Substitutions in a nanobody paratope facing a Bacillota catalase

The target is a catalase from Bacillota, and the sequence studied may be one domain of it: MLKKLFGHLRTITKHRHMVMSLCRKAGIGWQGLRHDLSKYSYTELKTGVKFYTGDRSPNSAERAQKGFSEAWMHHKGRNKHHYEYWYDLSKNTGGYAPVPMPVNYLLESFCDRIAACKVYQKDKYTDASPYKYFIEKHDGDAMHPESAALLSRWLLLLADRGEKAALKQIRGEYKAYKKEKKTAEKKLRRNQEN

The binder is a nanobody of 116 residues, and the starting design reads: QVQLQESGGGLVQAGGSLRLSCAASGNILIGSRIGWYRQAPGKEREFVAGILGGLTKYADSVKGRFTISRDNAKNTVYLQMNSLKPEDTAVYYCAARRYGLGLKYWGQGTQVTVSS

Modelled complex:
Amino acid sequence: MLKKLFGHLRTITKHRHMVMSLCRKAGIGWQGLRHDLSKYSYTELKTGVKFYTGDRSPNSAERAQKGFSEAWMHHKGRNKHHYEYWYDLSKNTGGYAPVPMPVNYLLESFCDRIAACKVYQKDKYTDASPYKYFIEKHDGDAMHPESAALLSRWLLLLADRGEKAALKQIRGEYKAYKKEKKTAEKKLRRNQEN
Amino acid sequence: QVQLQESGGGLVQAGGSLRLSCAASGNILIGSRIGWYRQAPGKEREFVAGILGGLTKYADSVKGRFTISRDNAKNTVYLQMNSLKPEDTAVYYCAARRYGLGLKYWGQGTQVTVSS
Repeated sequence: MLKKLFGHLRTITKHRHMVMSLCRKAGIGWQGLRHDLSKYSYTELKTGVKFYTGDRSPNSAERAQKGFSEAWMHHKGRNKHHYEYWYDLSKNTGGYAPVPMPVNYLLESFCDRIAACKVYQKDKYTDASPYKYFIEKHDGDAMHPESAALLSRWLLLLADRGEKAALKQIRGEYKAYKKEKKTAEKKLRRNQEN
Repeated sequence: QVQLQESGGGLVQAGGSLRLSCAASGNILIGSRIGWYRQAPGKEREFVAGILGGLTKYADSVKGRFTISRDNAKNTVYLQMNSLKPEDTAVYYCAARRYGLGLKYWGQGTQVTVSS
């Protein structure tokens, strides 16, 4: 019991620290500080300890046993860096459909995917691992097409150029995008006032 | 600053082919909706073809004759125009809708003239 608790706490804390570091380098450092704090909640800790193995996500182990993960359902509803959060009613489909993720949360998702691969793959991790995993799981099929296209580009950039070069380029792109967004918002306000 | 530069226009005989290119500054093409539009003299600008990731869309008047594609390494989008008709004569514009922004960015345009 205590050994699984400390093992699980070490794993989530190691993961969070990696995400914090990656997010800082990507230009979303403040946001990275808040990453996955819900994992310290009772609901998610309970599953994390019960299904702790050290080499796989406890949520995956819970899902394999129970057919679903209660901890995952709790987590996705509270963490905007998961695309499953970004669903809303759609007049075109008569049901729920994905909406575009805000770029800052998509960037956190990028950092989160790197950290997750490093924690669970360890010495088997390569800079191609996050892209390979994203494709193998077909995550892009459930995302809004614009979000999937942008995330795929960042994951391919990581695979092609390595982490340091990819983060430097993405930070510059994000900084330029934020400036671009401010300009676009000013133009839209002026058009509405006229 | 985002800039789009079209090239590949020119004069061609009916039944011929041209390939238009749209080169972008920075990496704006990936994750953005990119489209080709055209404007004939005295007419409104009209949609021709669009691409987002692997998804393509075409105006009915060009389906089967035109193909939109992209080269992520060159940050360039292409419009391959086959079986050209005089009705295809227009200034062709590349346009991009940047991810999450309400503004559309336009290139300067390239002239395509199809003679009988």

Residues are numbered sequentially along each chain. The structures and the changes in binding reported here are both predictions of computational models; neither has been observed in an experiment.

The site on the target is mostly helical. One part runs from Pro145 to Trp154, another from Gln169 to Leu188, and Val103 and Leu106 add a further helical patch beside the loop residues Pro100 and Met101. Greasy side chains such as Val103, Leu150 and Ala184 lie among charged ones, notably Glu146, Arg153, Glu173, Glu180, Lys181 and Lys187.

In the starting model, CDR3 of the binder makes most of the contacts. Its Tyr99 packs among Pro100, Val103, Glu146, Ser147 and Leu150, and hydrogen-bonds to Ser147 and to the backbone of Met101. Arg98 forms a salt bridge with Glu180, Leu101 and Leu103 lie along the helical stretch from Tyr177 to Lys187, and Tyr105 hydrogen-bonds to Glu180. From CDR1, Ile30 packs on Arg153 and Arg33 pairs with Glu146, while Leu52 of CDR2 rests on Pro145 and Glu146. This design is the first template.

The first mutant combines two substitutions, Leu52 to Met in CDR2 and Tyr105 to Ile in CDR3. Predicted affinity falls, and the template stays. In the template, Leu52 covers Pro145 and Glu146, and Tyr105 hydrogen-bonds to Glu180. The model does not place either new side chain reliably. Isoleucine cannot replace the hydrogen bond of a tyrosine side chain, which may contribute to the loss, but the two substitutions are not separated.

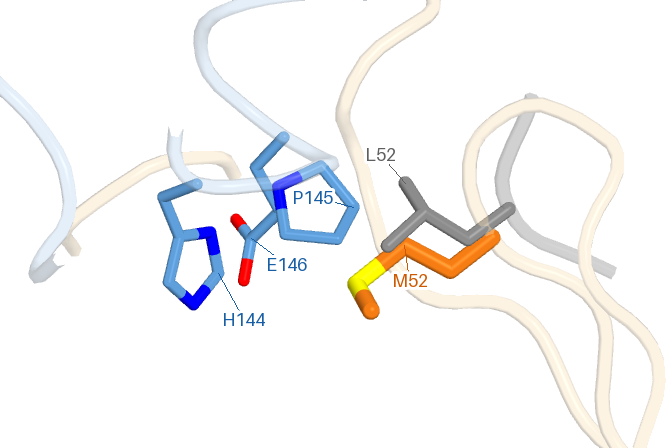
Close-up of Leu52 to Met, with the old side chain in gray, the new one in orange and the target's His144, Pro145 and Glu146 in blue. The close-ups each come from a single predicted structure, whose polar contacts are dashed; some don't hold up in repeat predictions, and the text doesn't count them.

The next mutant carries Asn27 to Trp, in CDR1. Predicted affinity is essentially unchanged, so the template is kept. Asn27 makes only marginal contact with Glu173 of the target, and Trp27 has no lasting contact there. A side chain that contributes little can probably be exchanged at little cost, even for a much larger one.

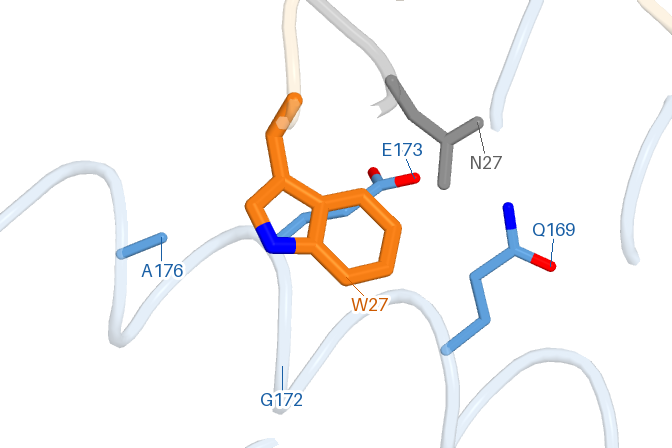
Close-up of Asn27 to Trp, with the old binder laid onto the new pose and the target's Gln169, Gly172, Glu173 and Ala176 drawn.

In CDR3, Tyr99 to Gly is tried alone. The mutant is less likely to bind, by the model, and is not carried forward. Tyr99 is the most connected residue of the template: it packs on five target residues, its side chain hydrogen-bonds to Ser147 and to the backbone of Met101, and its own backbone hydrogen-bonds to Tyr177. The position of Gly99 is uncertain in the model, but glycine has no side chain with which to make the packing or the side-chain hydrogen bonds, and this probably accounts for the fall.

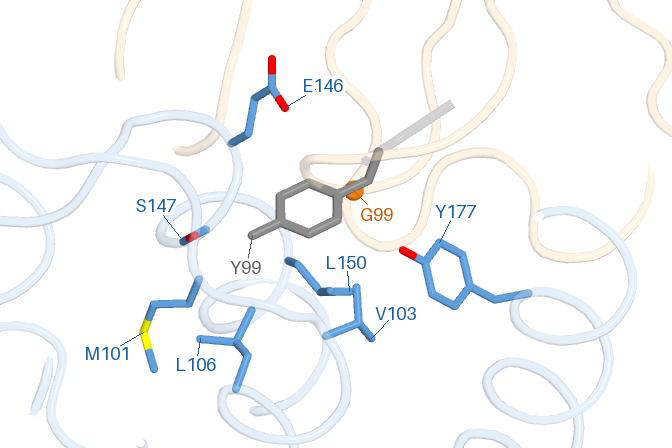
Close-up of Tyr99 to Gly, with the target's Met101, Val103, Leu106, Glu146, Ser147, Leu150 and Tyr177 drawn.

Two positions further along CDR3, the substitution is Leu101 to Phe. The model sees no real difference in binding, and the template remains as it is. Leu101 packs on Tyr177, Glu180, Lys181 and Ala184. The contacts of Phe101 cannot be read with confidence, but both side chains are hydrophobic, so the phenylalanine may serve about as well on this surface.

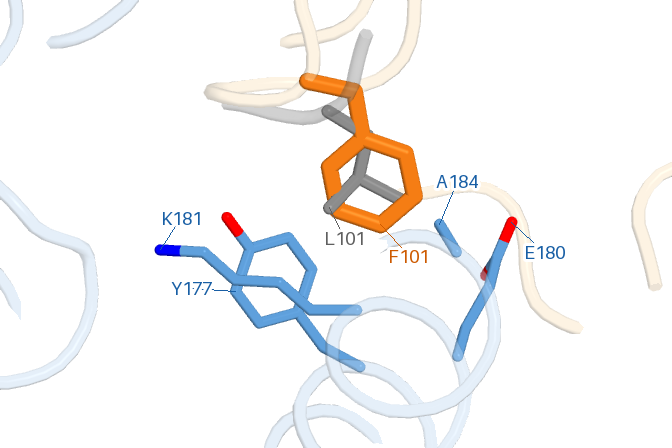
Close-up of Leu101 to Phe, with the target's Tyr177, Glu180, Lys181 and Ala184 drawn.

Gly54 to Asp alters CDR2. The substitution is predicted to stabilize the complex, and the mutant becomes the new template. The contacts do not explain this result. Neither Gly54 nor Asp54 keeps a steady contact with the target, and the one recorded change elsewhere is a loss, as Leu101 no longer packs on Ala184.

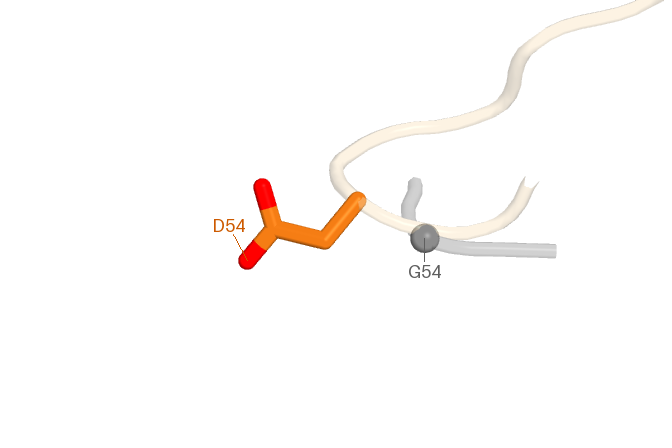
Close-up of Gly54 to Asp, where no target residue is close enough to be drawn.

The template with Asp54 now receives Asn27 to Leu, at a CDR1 position already tried with tryptophan. Predicted affinity falls, and the substitution is dropped. Asn27 packs on Glu173 in this template, whereas Leu27 has no dependable placement. Leucine offers nothing polar to a charged glutamate, but the contacts do not show why it should fare worse than tryptophan did.

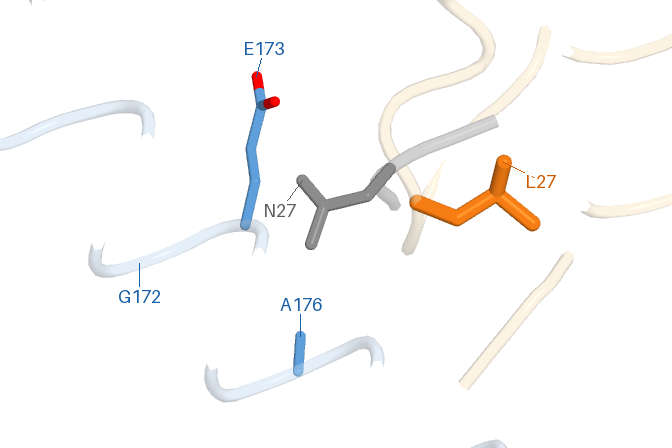
Close-up of Asn27 to Leu, with the variant laid onto the earlier design's pose and the target's Gly172, Glu173 and Ala176 drawn.

Another double mutant joins Gly53 to Val in CDR2 with Gly100 to Leu in CDR3. It is predicted to destabilize the complex strongly, and the template stands. Both glycines lie close to the target, Gly53 by Ala149 and Gly100 by Glu146 and Tyr177. The new side chains are not modelled with confidence. Adding bulk where a glycine sits against the target probably costs fit, though the pair does not show which position matters more.

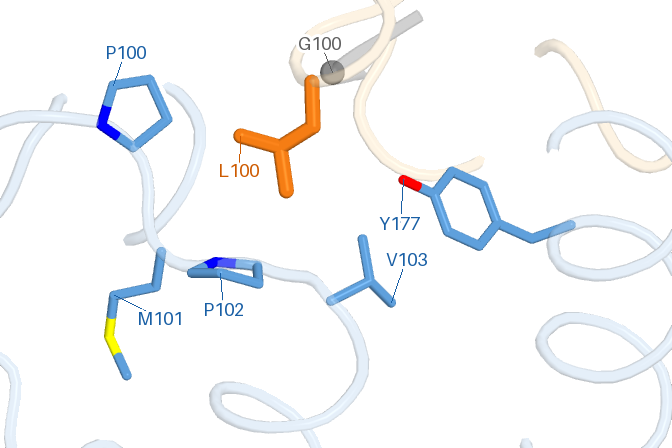
Close-up of Gly100 to Leu, with the target's Pro100, Met101, Pro102, Val103 and Tyr177 drawn.

Leu29 to Trp in CDR1 is then paired with Gly100 to Asn in CDR3. Predicted affinity stays level, and the template is retained. There are new contacts: Trp29 packs on Glu173, Asn100 packs on Pro100 and hydrogen-bonds through its backbone to Glu146, Tyr99 gains packing on Tyr177, and Leu103 gains packing on Lys187. The contacts do not explain why these additions bring no predicted benefit; one substitution may offset the other.

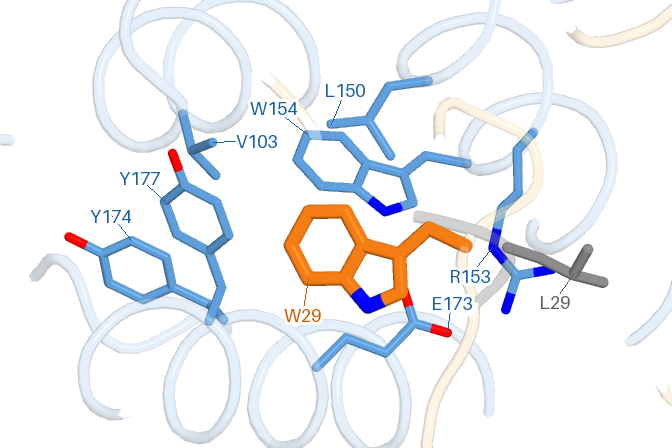
Close-up of Leu29 to Trp, with the target's Val103, Leu150, Arg153, Trp154, Glu173, Tyr174 and Tyr177 drawn.

Arg98 to Phe replaces a charged CDR3 residue with an aromatic one. The mutant is more likely to bind, by the model, and it becomes the template. Arg98 held a salt bridge with Glu180. Phe98 gives that up and packs on Tyr177, Glu180, Lys181 and Ala184, taking over the first three from Leu101, which loses them. The backbones of Gln1 and Gly100 also gain hydrogen bonds, to Glu180 and Glu146. Broad aromatic packing appears to be worth more here than the single salt bridge.

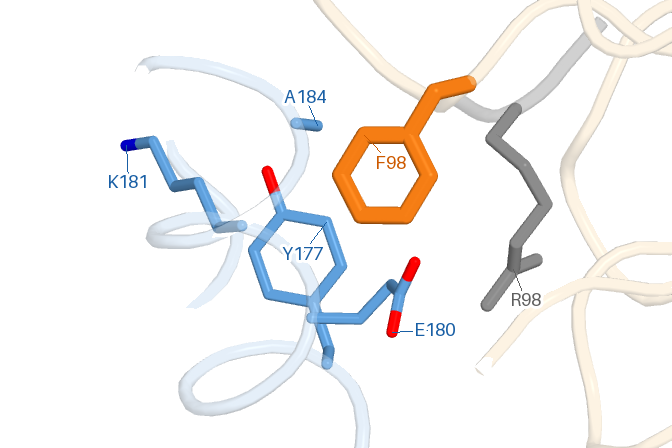
Close-up of Arg98 to Phe, with the target's Tyr177, Glu180, Lys181 and Ala184 drawn.

With Phe98 in place, Leu103 to Arg is tested at the far side of CDR3. Predicted affinity drops sharply, and the template is unchanged. Leu103 packs on Ala184 and Lys187, while Arg103 cannot be positioned with confidence. Arginine would bring a positive charge towards Lys187 and remove a hydrophobic contact with Ala184, so repulsion and lost packing are both plausible reasons.

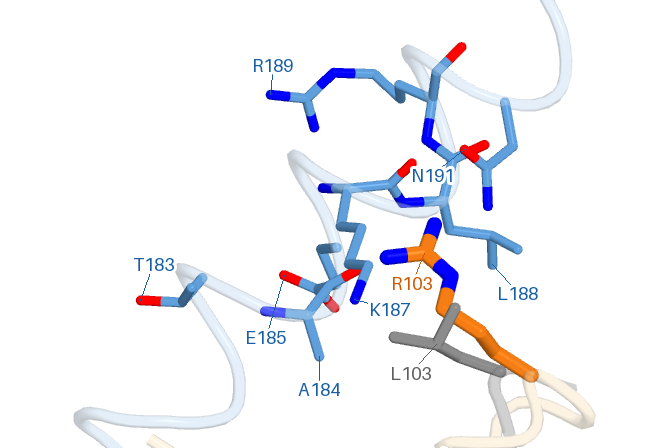
Close-up of Leu103 to Arg, with the variant laid onto the earlier design's pose and the target's Thr183, Ala184, Glu185, Lys187, Leu188, Arg189 and Asn191 drawn.

Both glycines near the target change again in a mutant with Gly53 to Ala and Gly100 to Asn. It is much less likely to bind, by the model, and is set aside. Gly53 sits by Ala149, and the backbone of Gly100 hydrogen-bonds to Glu146; neither replacement has a trustworthy pose. Asn100 came at no net cost beside Trp29 in an earlier template, so the added side chain at position 53 is a reasonable suspect, but not a proven one.

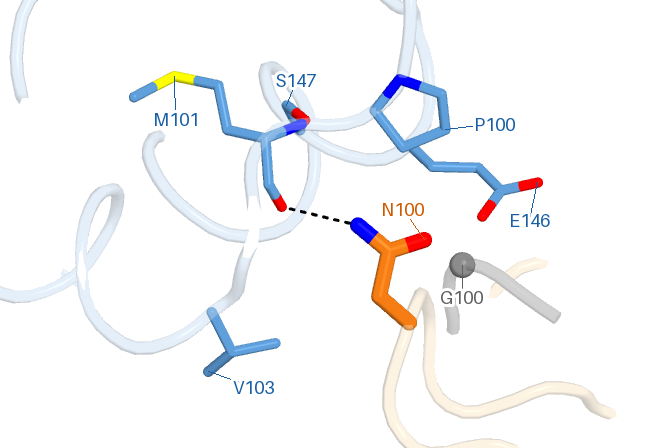
Close-up of Gly100 to Asn, with the target's Pro100, Met101, Val103, Glu146 and Ser147 drawn.

Gly53 to Ala returns in CDR2, now together with Lys57 to Arg. The pair is predicted to destabilize the complex by a large margin, and the template holds. Lys57 has no steady contact with the target, and its replacement keeps the same charge. Suspicion therefore falls again on Gly53, where even a methyl group may be too much beside Ala149, although this substitution is never tested alone.

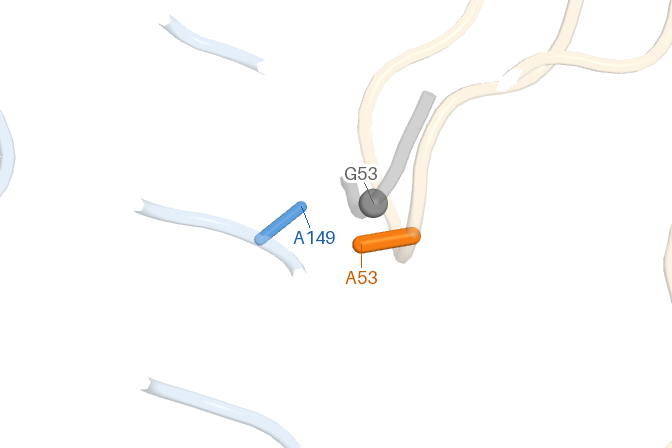
Close-up of Gly53 to Ala, with the target's Ala149 drawn.

Gly31 to Glu in CDR1 is combined with Tyr99 to Gln in CDR3. Predicted affinity falls steeply, and neither substitution is kept. Tyr99 still has its wide packing and its hydrogen bonds in this template, and glutamine has no aromatic ring to fill the same space. Gly31 lies near Glu146, Leu150 and Arg153, where a new negative charge could be repelled by Glu146. The model resolves neither side chain, and the two effects cannot be told apart.

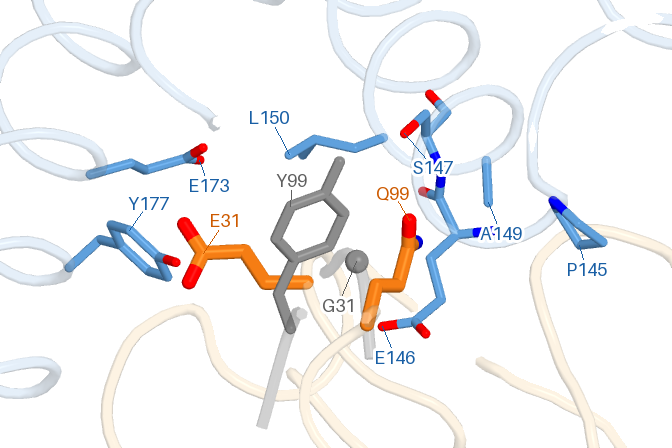
Close-up of Tyr99 to Gln and Gly31 to Glu, with the variant laid onto the earlier design's pose and the target's Pro145, Glu146, Ser147, Ala149, Leu150, Glu173 and Tyr177 drawn.

Gly31 to Glu also appears beside Ile30 to Leu, its neighbour in CDR1. Once more the model expects much weaker binding, and the template stays. Ile30 packs on Arg153; where Leu30 and Glu31 settle is unclear. Exchanging isoleucine for leucine is a mild change, so the charge at position 31, close to Glu146, is the likelier cause, without being isolated.

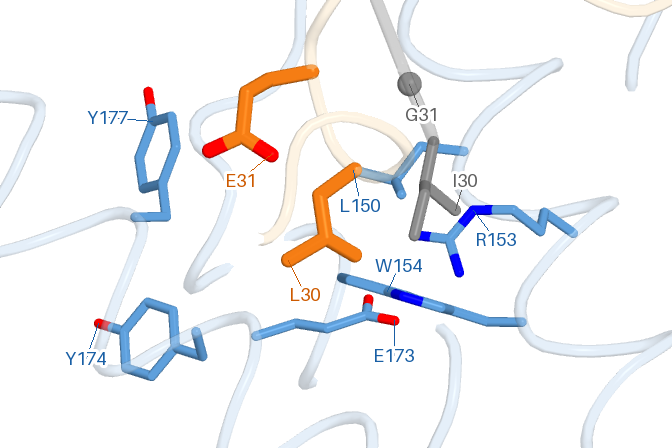
Close-up of Ile30 to Leu and Gly31 to Glu, with the variant laid onto the earlier design's pose and the target's Leu150, Arg153, Trp154, Glu173, Tyr174 and Tyr177 drawn.

Position 31 changes in a different way in the mutant with Gly31 to Leu and Lys104 to Gln. Predicted affinity rises, and both substitutions enter the template. Neither Leu31 nor Gln104 has a lasting contact with the target. The gains lie next door, where Ile30 now packs on Val103 and Ser32 packs on and hydrogen-bonds to Glu146. Leu31 may favor these contacts from its place between the two residues, but the share of Gln104 is unknown.

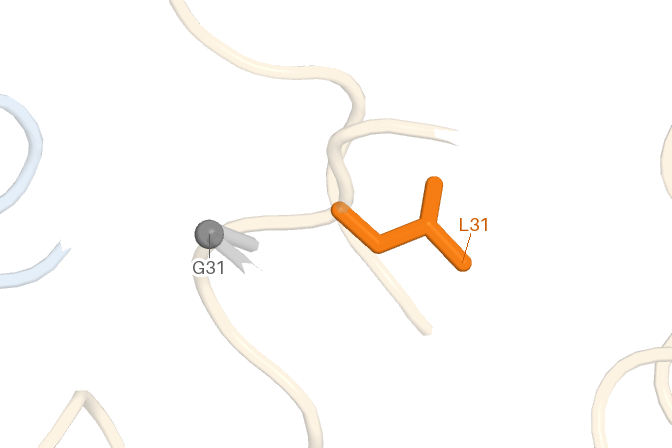
Close-up of Gly31 to Leu, with the old binder laid onto the new pose and no target residue close enough to be drawn.

Leu52 to Tyr revisits the CDR2 position first tried with methionine. It is predicted to destabilize the complex severely, and leucine is retained. Leu52 packs on Pro145, Glu146 and Ala149. Tyr52 keeps the first two and adds a side-chain hydrogen bond to the backbone of Glu146, but loses Ala149. The larger, more polar side chain probably fits this small hydrophobic spot poorly, and one hydrogen bond does not make up for it.

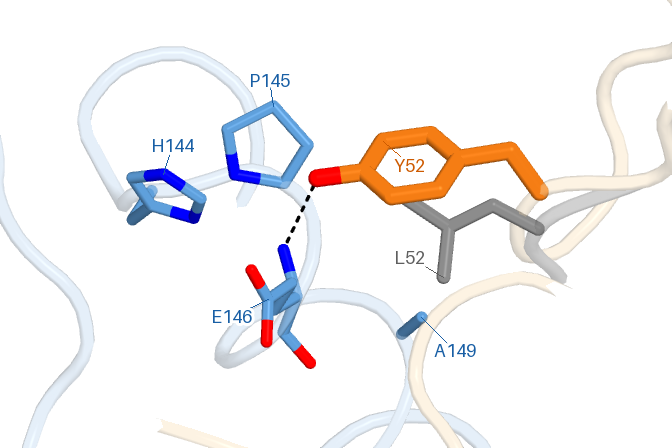
Close-up of Leu52 to Tyr, with the target's His144, Pro145, Glu146 and Ala149 drawn.

Leu29 to Asn in CDR1 is joined by Gly102 to Glu in CDR3. The mutant is more likely to bind, by the model, and it replaces the template. Leu29 packed on Ala176. Asn29 instead packs on Glu173 and hydrogen-bonds to it, and its backbone hydrogen-bonds to Arg153, while the neighbouring Ile28 takes up the packing on Ala176. A polar amide plausibly suits this charged surface better than leucine. Glu102 merely grazes Leu188, as Gly102 did, and its contribution remains open.

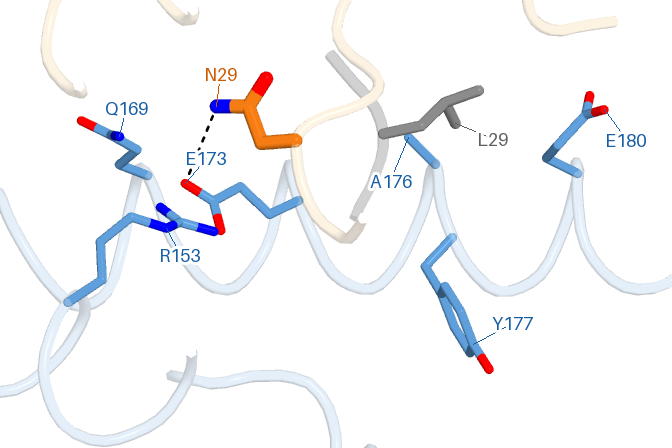
Close-up of Leu29 to Asn, with the target's Arg153, Gln169, Glu173, Ala176, Tyr177 and Glu180 drawn.

This last template is the best design overall, and its sequence is: QVQLQESGGGLVQAGGSLRLSCAASGNINILSRIGWYRQAPGKEREFVAGILGDLTKYADSVKGRFTISRDNAKNTVYLQMNSLKPEDTAVYYCAARFYGLELQYWGQGTQVTVSS

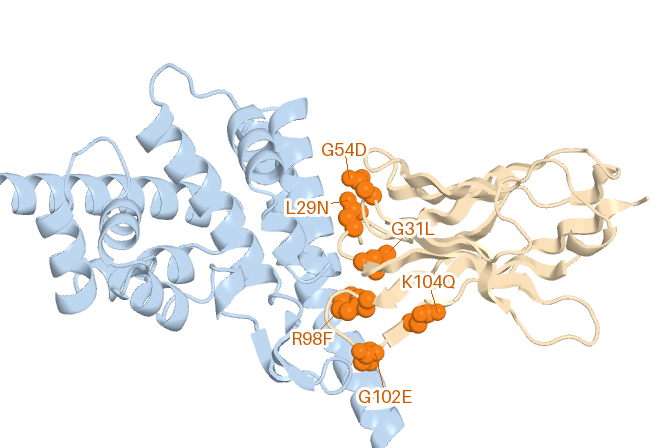
The whole final complex, with the target in pale blue, the binder in pale orange and the side chains that differ from the start as orange spheres.

It differs from the starting design by Leu29 to Asn, Gly31 to Leu, Gly54 to Asp, Arg98 to Phe, Gly102 to Glu and Lys104 to Gln, and its predicted affinity is far higher. Ile30 now packs on Val103, Leu150, Glu173 and Tyr177. One possible weakness remains in the framework, where Arg70 lies close to Arg153, a residue of like charge.

For this target, the predictions favor a CDR3 that is mainly hydrophobic and aromatic. Tyr99 is its anchor, needing both a ring and a hydroxyl group: glycine lowers predicted affinity, and glutamine fails in company with Glu31. Position 98 favors phenylalanine over arginine, and position 103 favors leucine, with a positive charge near Lys187 best avoided. Position 101 accepts leucine or phenylalanine, at least while Arg98 is present. In CDR2, position 52 calls for leucine; tyrosine is strongly disfavored, and methionine is doubtful, having been tried only alongside the loss of Tyr105. Gly53 is best left alone, since every mutant that changes it does much worse, though always with a second substitution. Asp54 helps for reasons the contacts do not reveal.

In CDR1, the predictions favor asparagine at position 29, facing Glu173 and Arg153, and leucine rather than glutamate at position 31, near Glu146, although each of these was tested only in pairs. Position 27 tolerates tryptophan but not leucine. The broader lesson is to cover the greasy patches with well-fitted hydrophobic side chains, to meet the exposed charges with polar groups, and to avoid both like charges and extra bulk where the backbone already lies close to the target.